The target is an MmcQ/YjbR family DNA-binding protein from a Chloroflexota bacterium.

Target sequence: MHAVVSAKTAKAQLRKYALTFDGAEEAHPWGENVTKVRGKVFVFFGVDDDKSEWLMGVKLTRSLLYARSLPIVEAMGYGLGKSGWCSVKRPKGAIDMALMKDWIAESYEAVGPKRKVGAKRQGHMTGAR

Starting minibinder sequence: QPEPDTMDQLEKMFDKAIKKVEKKGEEPGFNANETLSEIHLPKDFLGVLQRALRRRYEKGESKGVSPGKFNAIMRAIEKKKKQ

Co-folded model of the target and the binder:
């Protein structure tokens, strides 16, 4: 198991993870790589080269305050920052892939459907157990 | 009307920024630094703008922008990234 992965490899792994989410689709606005759910971007990956200072852009809610306390995280400018969008930069050391995946999942929930499909069904099932 | 999230607004801002830079780059008296000073994109996305403009130029999609003006645009974006 690799202890340290390159930023290019990390983005590829994180993109693969983002694409496992229901309804997730890859898109390339202006030649940049993003993942969308129902037409809305939930992760901005950009390019796969090592020249980018940027690892990914995500919209955070529950983790927002913690993430923005980290040196590698900044609020995006303008209205994006106010809405919880964060720019995650390449760290100097190893990339915490588990944390990045947690933030991708959080971004999917923040951007995607506000109600789970089958929420009523889940409630009925809960009552039927 | 669609209810845009902020990333949808970013896509629109990018489309407008690209068009503005290329249109100004076709005009007499073009000043790349002045043009870039009018672009209101989050700093984190200036690299994205630079790459998008380069891709378009290399594909021949920036027809009225000379090589000299293109290079001035690239330098102006680099300067803006340092601010």

All structures and binding outcomes here were computed, and none was measured experimentally.

## Variant 1: position 14

Checked in silico, F14->I looked like a binder upgrade. Both side chains rested against target W30 from the binder's first helix, but with isoleucine, binder A52 on helix 3 reached that tryptophan too. The smaller side chain may have let the indole settle between the two helices. This variant became the parent.

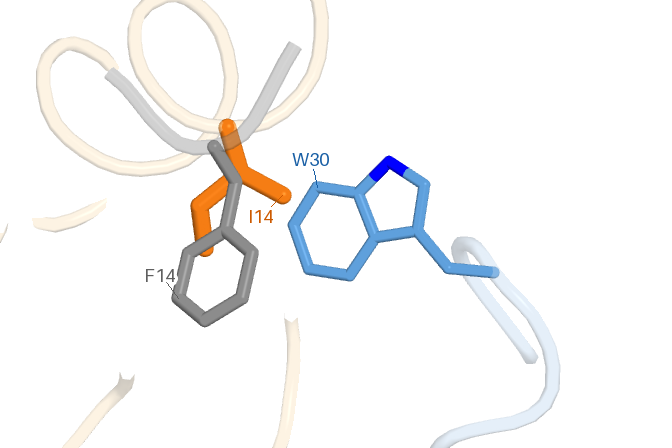
F14->I beside target W30, with the old side chain in gray, the new one in orange and the target in blue. Throughout, dashed lines are the polar contacts of just the one model drawn; only those that persist from model to model count as bonds in the text.

## Variant 2: positions 11 and 40

Judged against the parent, the variant with E11->L and H40->R had a firmer predicted hold. On helix 1, leucine gave up the glutamate's salt bridge to target K36 but stayed against target W30, a plausible home for a nonpolar side chain. In a binder loop, arginine lay against target Y78, which histidine had only grazed. Either mutation could have supplied the gain, and both were carried forward.

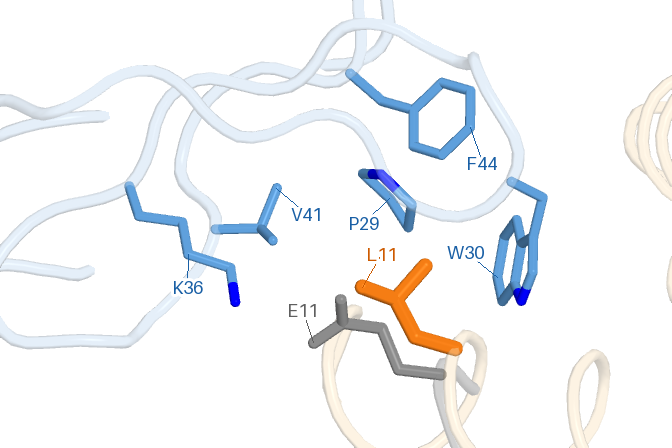
E11->L among target P29, W30, K36, V41 and F44.

## Variant 3: position 41

Taken alone, L41->Y was predicted to bind less tightly than the parent. This loop position went from brushing target Y78 to making a backbone hydrogen bond with it, so the contacts do not explain the loss. Leucine stayed.

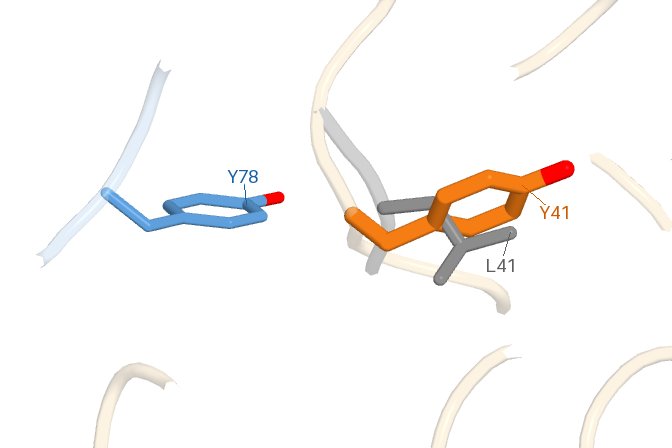
L41->Y beside target Y78.

## Variant 4: positions 5, 13, 25 and 72

For this binder, D5->K, M13->Q, G25->A and A72->E together helped modelled binding. Only position 5, in the N-terminal loop, touched the target consistently: lysine kept the backbone hydrogen bond to target S83 but lost the aspartate's packing against G79. Binder E3 replaced P4 as the partner of that glycine's backbone, and binder D8 picked up target K40.

The loop may have sat better, though the other mutations, on helices 1 and 4, could have acted indirectly; alanine, for instance, generally stabilizes a helix relative to glycine. All four entered the parent.

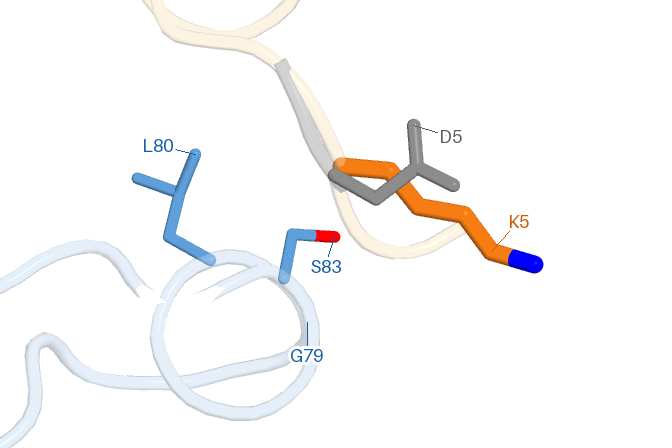
D5->K near target G79, L80 and S83.

## Variant 5: positions 3, 5, 51 and 55

Per the model, combining E3->I, K5->R, R51->D and R55->V lowered affinity sharply. Both helix 3 arginines had formed salt bridges with target E32, and R55 had also bonded to the backbone of target W30. Their replacements lay against target V47, with the aspartate bonding to target S52, and binder R54 paired with target D49. These contacts were apparently a poor trade, although the two loop mutations also lost hydrogen bonds, to target G79 and S83. The parent was kept.

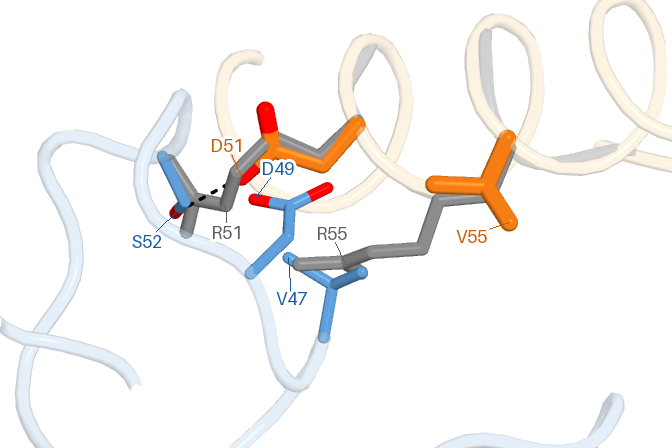
R55->V and R51->D near target V47, D49 and S52, with the old binder superposed on the new pose.

## Variant 6: positions 14, 27, 40 and 69

The form carrying I14->M, E27->Q, R40->H and K69->N gripped the target less tightly in the prediction. Methionine still met target W30, but histidine largely gave up the arginine's contact with target Y78, and binder M7 and L11 both left target F44. Binder positions 27 and 69 made no lasting contact, which leaves 14 and 40 as the likelier causes. None was retained.

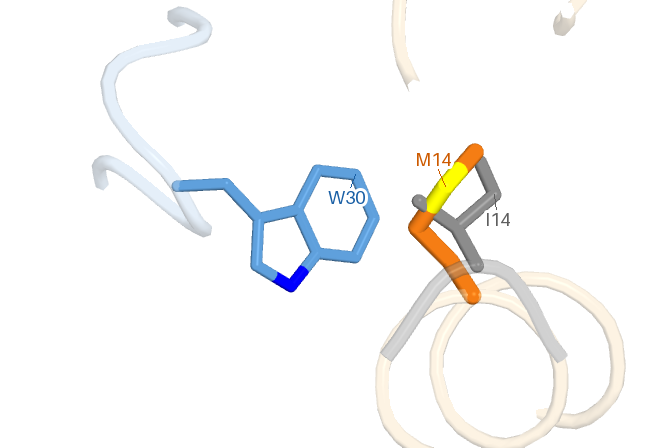
I14->M beside target W30.

## Variant 7: positions 10 and 41

In silico, L10->W with L41->Y looked like a downgrade. The tryptophan on helix 1 reached target Y78 as well as L80, while the tyrosine found no stable partner. Binder E3 gained a salt bridge to target K82, but E3 and P4 lost their hydrogen bonds to the target backbone, suggesting that the added bulk displaced the N-terminal loop. Since L41->Y had been unfavorable alone, the tryptophan's share is unclear. Both were dropped.

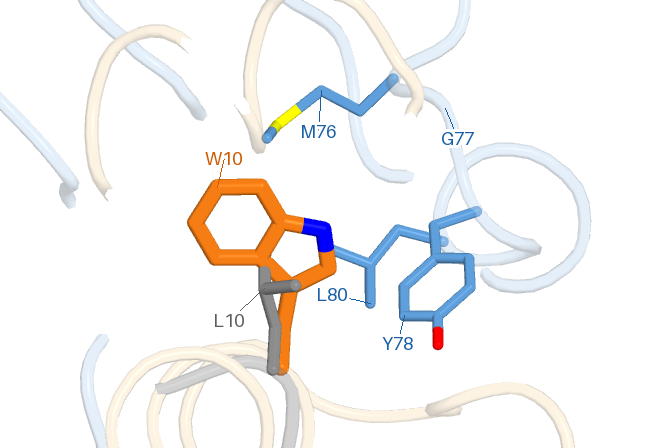
L10->W among target M76, G77, Y78 and L80.

## Variant 8: positions 15 and 45

Against the parent, the computed hold of the variant with D15->P and F45->Y was far looser. Proline removed a hydrogen bond to target W30 and may have distorted helix 1, since it has no backbone NH to donate. Consistent with that, binder L11 left target W30 and F44. On helix 3, tyrosine kept target F44 and M76 but lost W54. The parent stood.

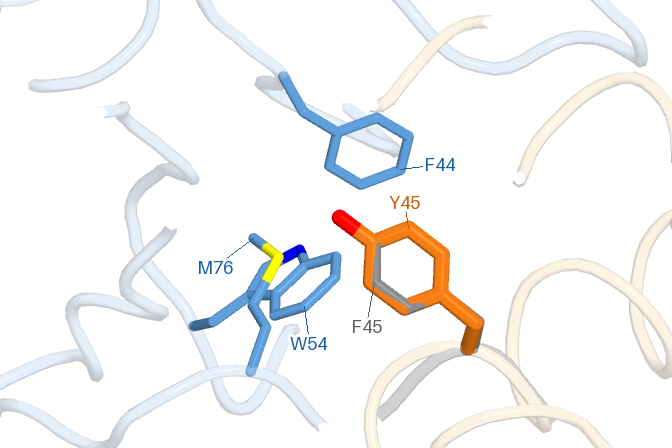
F45->Y with target F44, W54 and M76.

## Variant 9: position 10

On its own, L10->F was expected to bind less tightly than the parent. The ring contacted target L80 as leucine had, but the main-chain hydrogen bond between binder P4 and that residue disappeared. A new salt bridge from binder E3 to target K82 apparently did not compensate. The same exchange had accompanied tryptophan here, so an aromatic may crowd the neighboring loop. Leucine was retained.

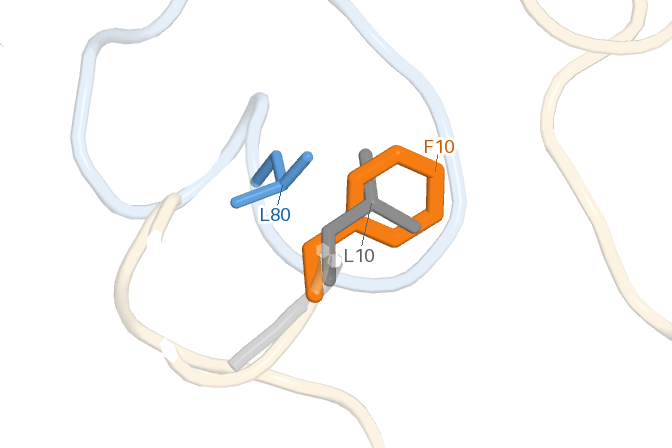
L10->F beside target L80.

## Variant 10: positions 5, 40, 45 and 55

For this binder, K5->Y, R40->I, F45->A and R55->H greatly hindered predicted binding. Alanine touched target Y78 but vacated the hydrophobic patch of F44, W54 and M76. Histidine stayed against target W30 and G31 without the arginine's hydrogen bond or salt bridge, and isoleucine lost target Y78. The new tyrosine spread over target Y78, G79 and L80, seemingly too little to offset those losses. The set was discarded.

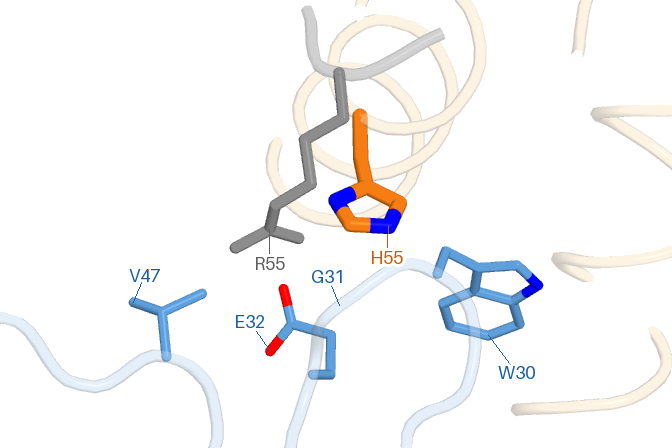
R55->H near target W30, G31, E32 and V47.

## Variant 11: positions 6, 11, 15 and 52

According to the model, T6->A, L11->F, D15->A and A52->V together cut affinity substantially. Phenylalanine added target P29 and V34 to the leucine's contacts, but binder M7 came off target F44 and binder V48 off target W30. The larger side chains at binder positions 11 and 52, both still against W30, may have pushed their neighbors away. Alanine at 15 also removed a hydrogen bond to that tryptophan, whereas position 6 was peripheral throughout. The parent was unchanged.

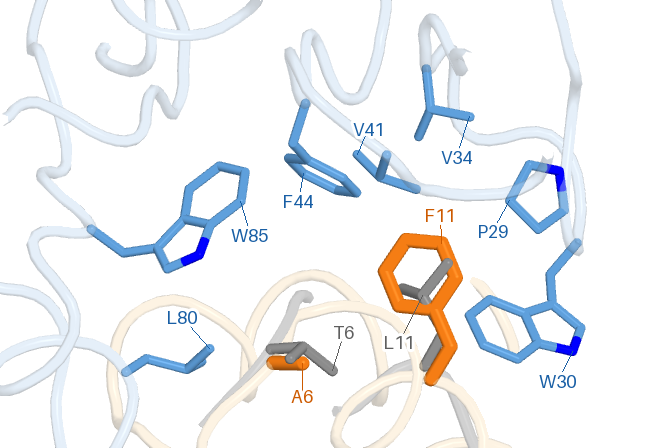
L11->F and T6->A with target P29, W30, V34, V41, F44, L80 and W85.

## Variant 12: positions 41 and 55

The form with L41->K and R55->I had a much weaker modelled grip. Isoleucine touched target E32 but could neither pair with its charge nor replace the arginine's hydrogen bond to target W30. Lysine lost only a glancing contact with target Y78, although binder E3 and P4 also let go of the target backbone. The missing arginine is the more obvious suspect, but it was not tested alone. Neither mutation was kept.

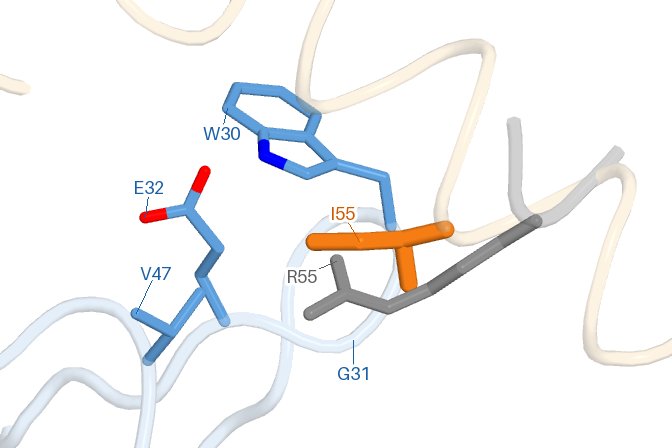
R55->I near target W30, G31, E32 and V47.

## Variant 13: positions 4, 10, 41 and 45

Taken together, P4->Q, L10->A, L41->H and F45->M gave a variant predicted to bind far less tightly. Glutamine lay against target S83 without the proline's main-chain bond to L80, and methionine kept target F44 and W54 but lost M76. The new residues at binder positions 10, 41 and 45 all met target Y78, the histidine through a hydrogen bond. Gathering around that tyrosine seemed no substitute for the original contacts, and the parent remained.

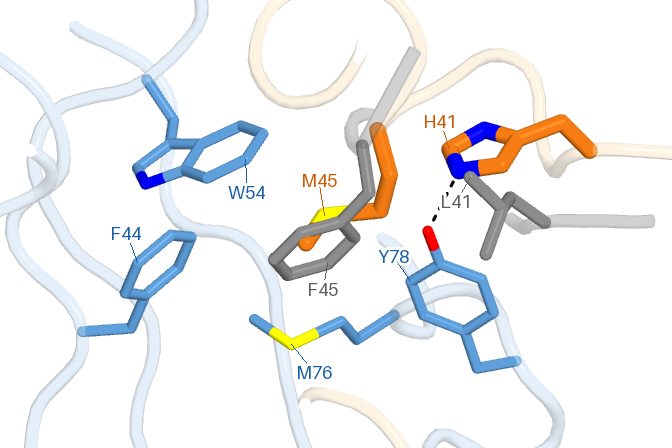
F45->M and L41->H with target F44, W54, M76 and Y78.

## Variant 14: positions 10, 45, 48 and 55

Checked computationally, L10->V, F45->L, V48->I and R55->Q looked like a major downgrade. Valine still reached target L80, and isoleucine still met target W30, E32 and F44. Leucine, however, abandoned the phenylalanine's patch and merely skimmed target Y78, while glutamine lost the arginine's salt bridge and hydrogen bond. Helix 3 had probably lost two anchors at once. Nothing was carried forward.

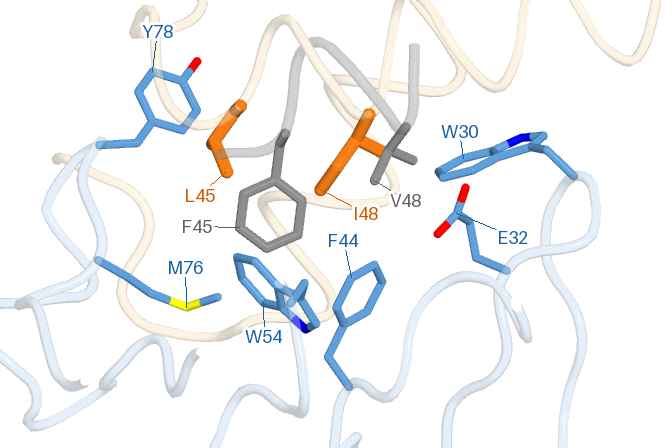
V48->I and F45->L with target W30, E32, F44, W54, M76 and Y78.

## Variant 15: positions 3 and 45

Relative to the parent, the variant with E3->Q and F45->Y had a looser predicted hold. Glutamine stayed against target Y78 but lost the hydrogen bond to the G79 backbone. Tyrosine kept all the phenylalanine's partners, yet the adjacent binder D44 lost its salt bridge to target K89. A hydroxyl may be awkward in this hydrophobic patch, though neither variant containing F45->Y isolated it. Both mutations were set aside.

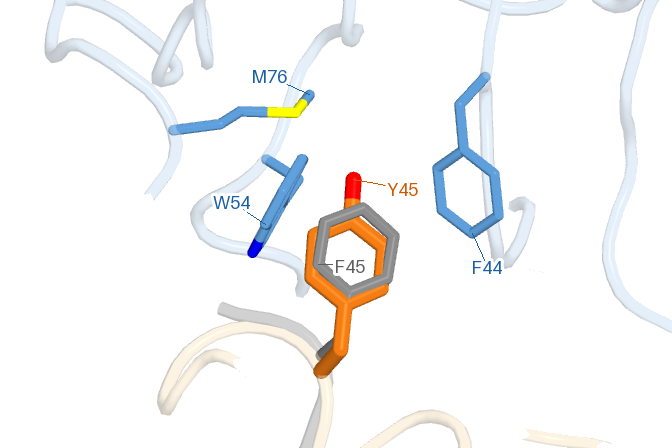
F45->Y among target F44, W54 and M76.

## Variant 16: position 14

Per the model, the reversion I14->F probably lowered affinity. Phenylalanine still touched target W30, but binder L11 left target F44, and binder E3 and P4 lost their bonds to the target backbone. As in the first variant, isoleucine seemed to let the surrounding interface fit better, and it stayed.

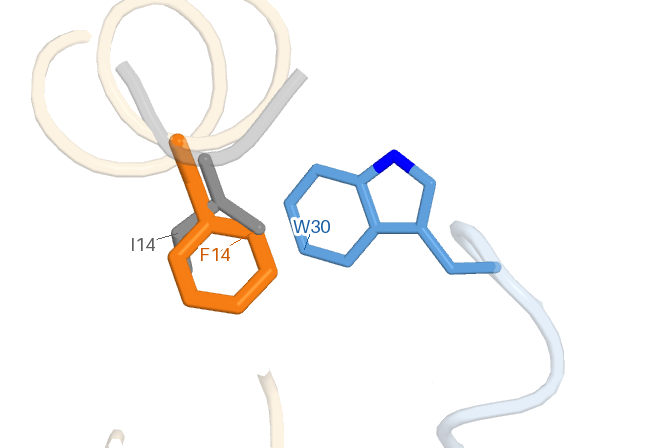
I14->F beside target W30.

## Variant 17: positions 44, 45, 48 and 52

For this binder, D44->E, F45->I, V48->T and A52->I hindered computed binding. All four lay on helix 3. Glutamate bonded to the backbone of target G77 in place of the aspartate's links to S87 and K89. Isoleucine at 45 kept only target M76, and threonine only target E32, while isoleucine at 52 added E32 to its W30 contact. Thinner coverage of the target's aromatics plausibly outweighed the gains, and the parent was kept.

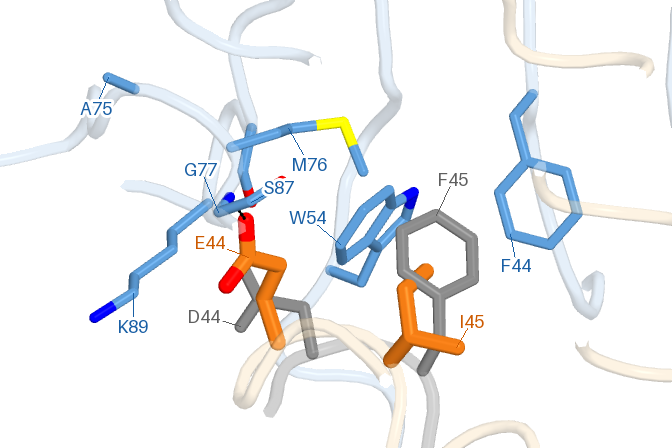
D44->E and F45->I with target F44, W54, M76, G77, S87 and K89.

## Variant 18: positions 8, 11, 14 and 18

The form bearing D8->N, L11->F, I14->Q and I18->Q was predicted to grip far less tightly. These all lay on helix 1. Asparagine lost the aspartate's packing against target K40 and V41 and its bond to the V41 backbone. Phenylalanine again broadened its own contacts as binder M7 left target F44. Both glutamines still met target W30, with a new hydrogen bond from position 18, but amides probably make a poorer seat for an indole than isoleucines do. None was adopted.

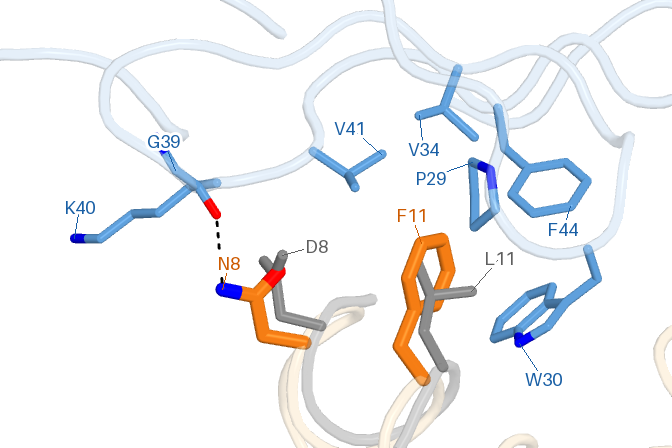
L11->F and D8->N with target P29, W30, V34, G39, K40, V41 and F44.

## What the target wants

The best design was variant 4, whose predicted binding was far better than the starting design's and whose interface was modelled with confidence. It carried D5->K, E11->L, M13->Q, F14->I, G25->A, H40->R and A72->E.

Final sequence: QPEPKTMDQLLKQIDKAIKKVEKKAEEPGFNANETLSEIRLPKDFLGVLQRALRRRYEKGESKGVSPGKFNEIMRAIEKKKKQ

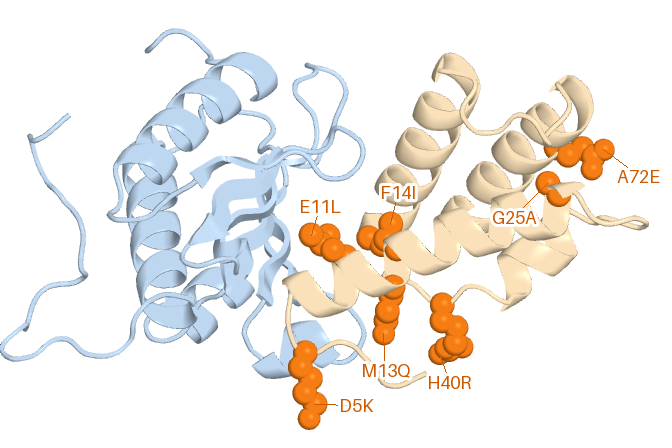
The final complex, with the target in pale blue, the binder in pale orange and side chains that differ from the start as orange spheres.

The predictions favor an aliphatic cradle for target W30, built from binder L11, I14, I18, V48 and A52 and edged by a hydrogen bond from D15. Isoleucine over phenylalanine at 14 is the cleanest preference, having been tested alone in both directions. On helix 3, they favor phenylalanine at 45 against target F44, W54 and M76, and arginines at 51 and 55 paired with target E32. Every variant replacing binder F45 fared worse, and every one replacing R55 far worse, though always alongside other mutations.

Around that core, the favored design has short acidic side chains at 8 and 44, reaching the target's V41 backbone and K89 respectively, and arginine at 40 against target Y78. Its N-terminal loop is hydrogen-bonded to target G79, L80 and S83. The predictions argue against phenylalanine at binder position 10 and tyrosine at 41 and, less directly, against an aromatic at 11, proline at 15 or amides at 14 and 18. Extra contacts generally did not improve predicted binding when neighboring residues lost theirs.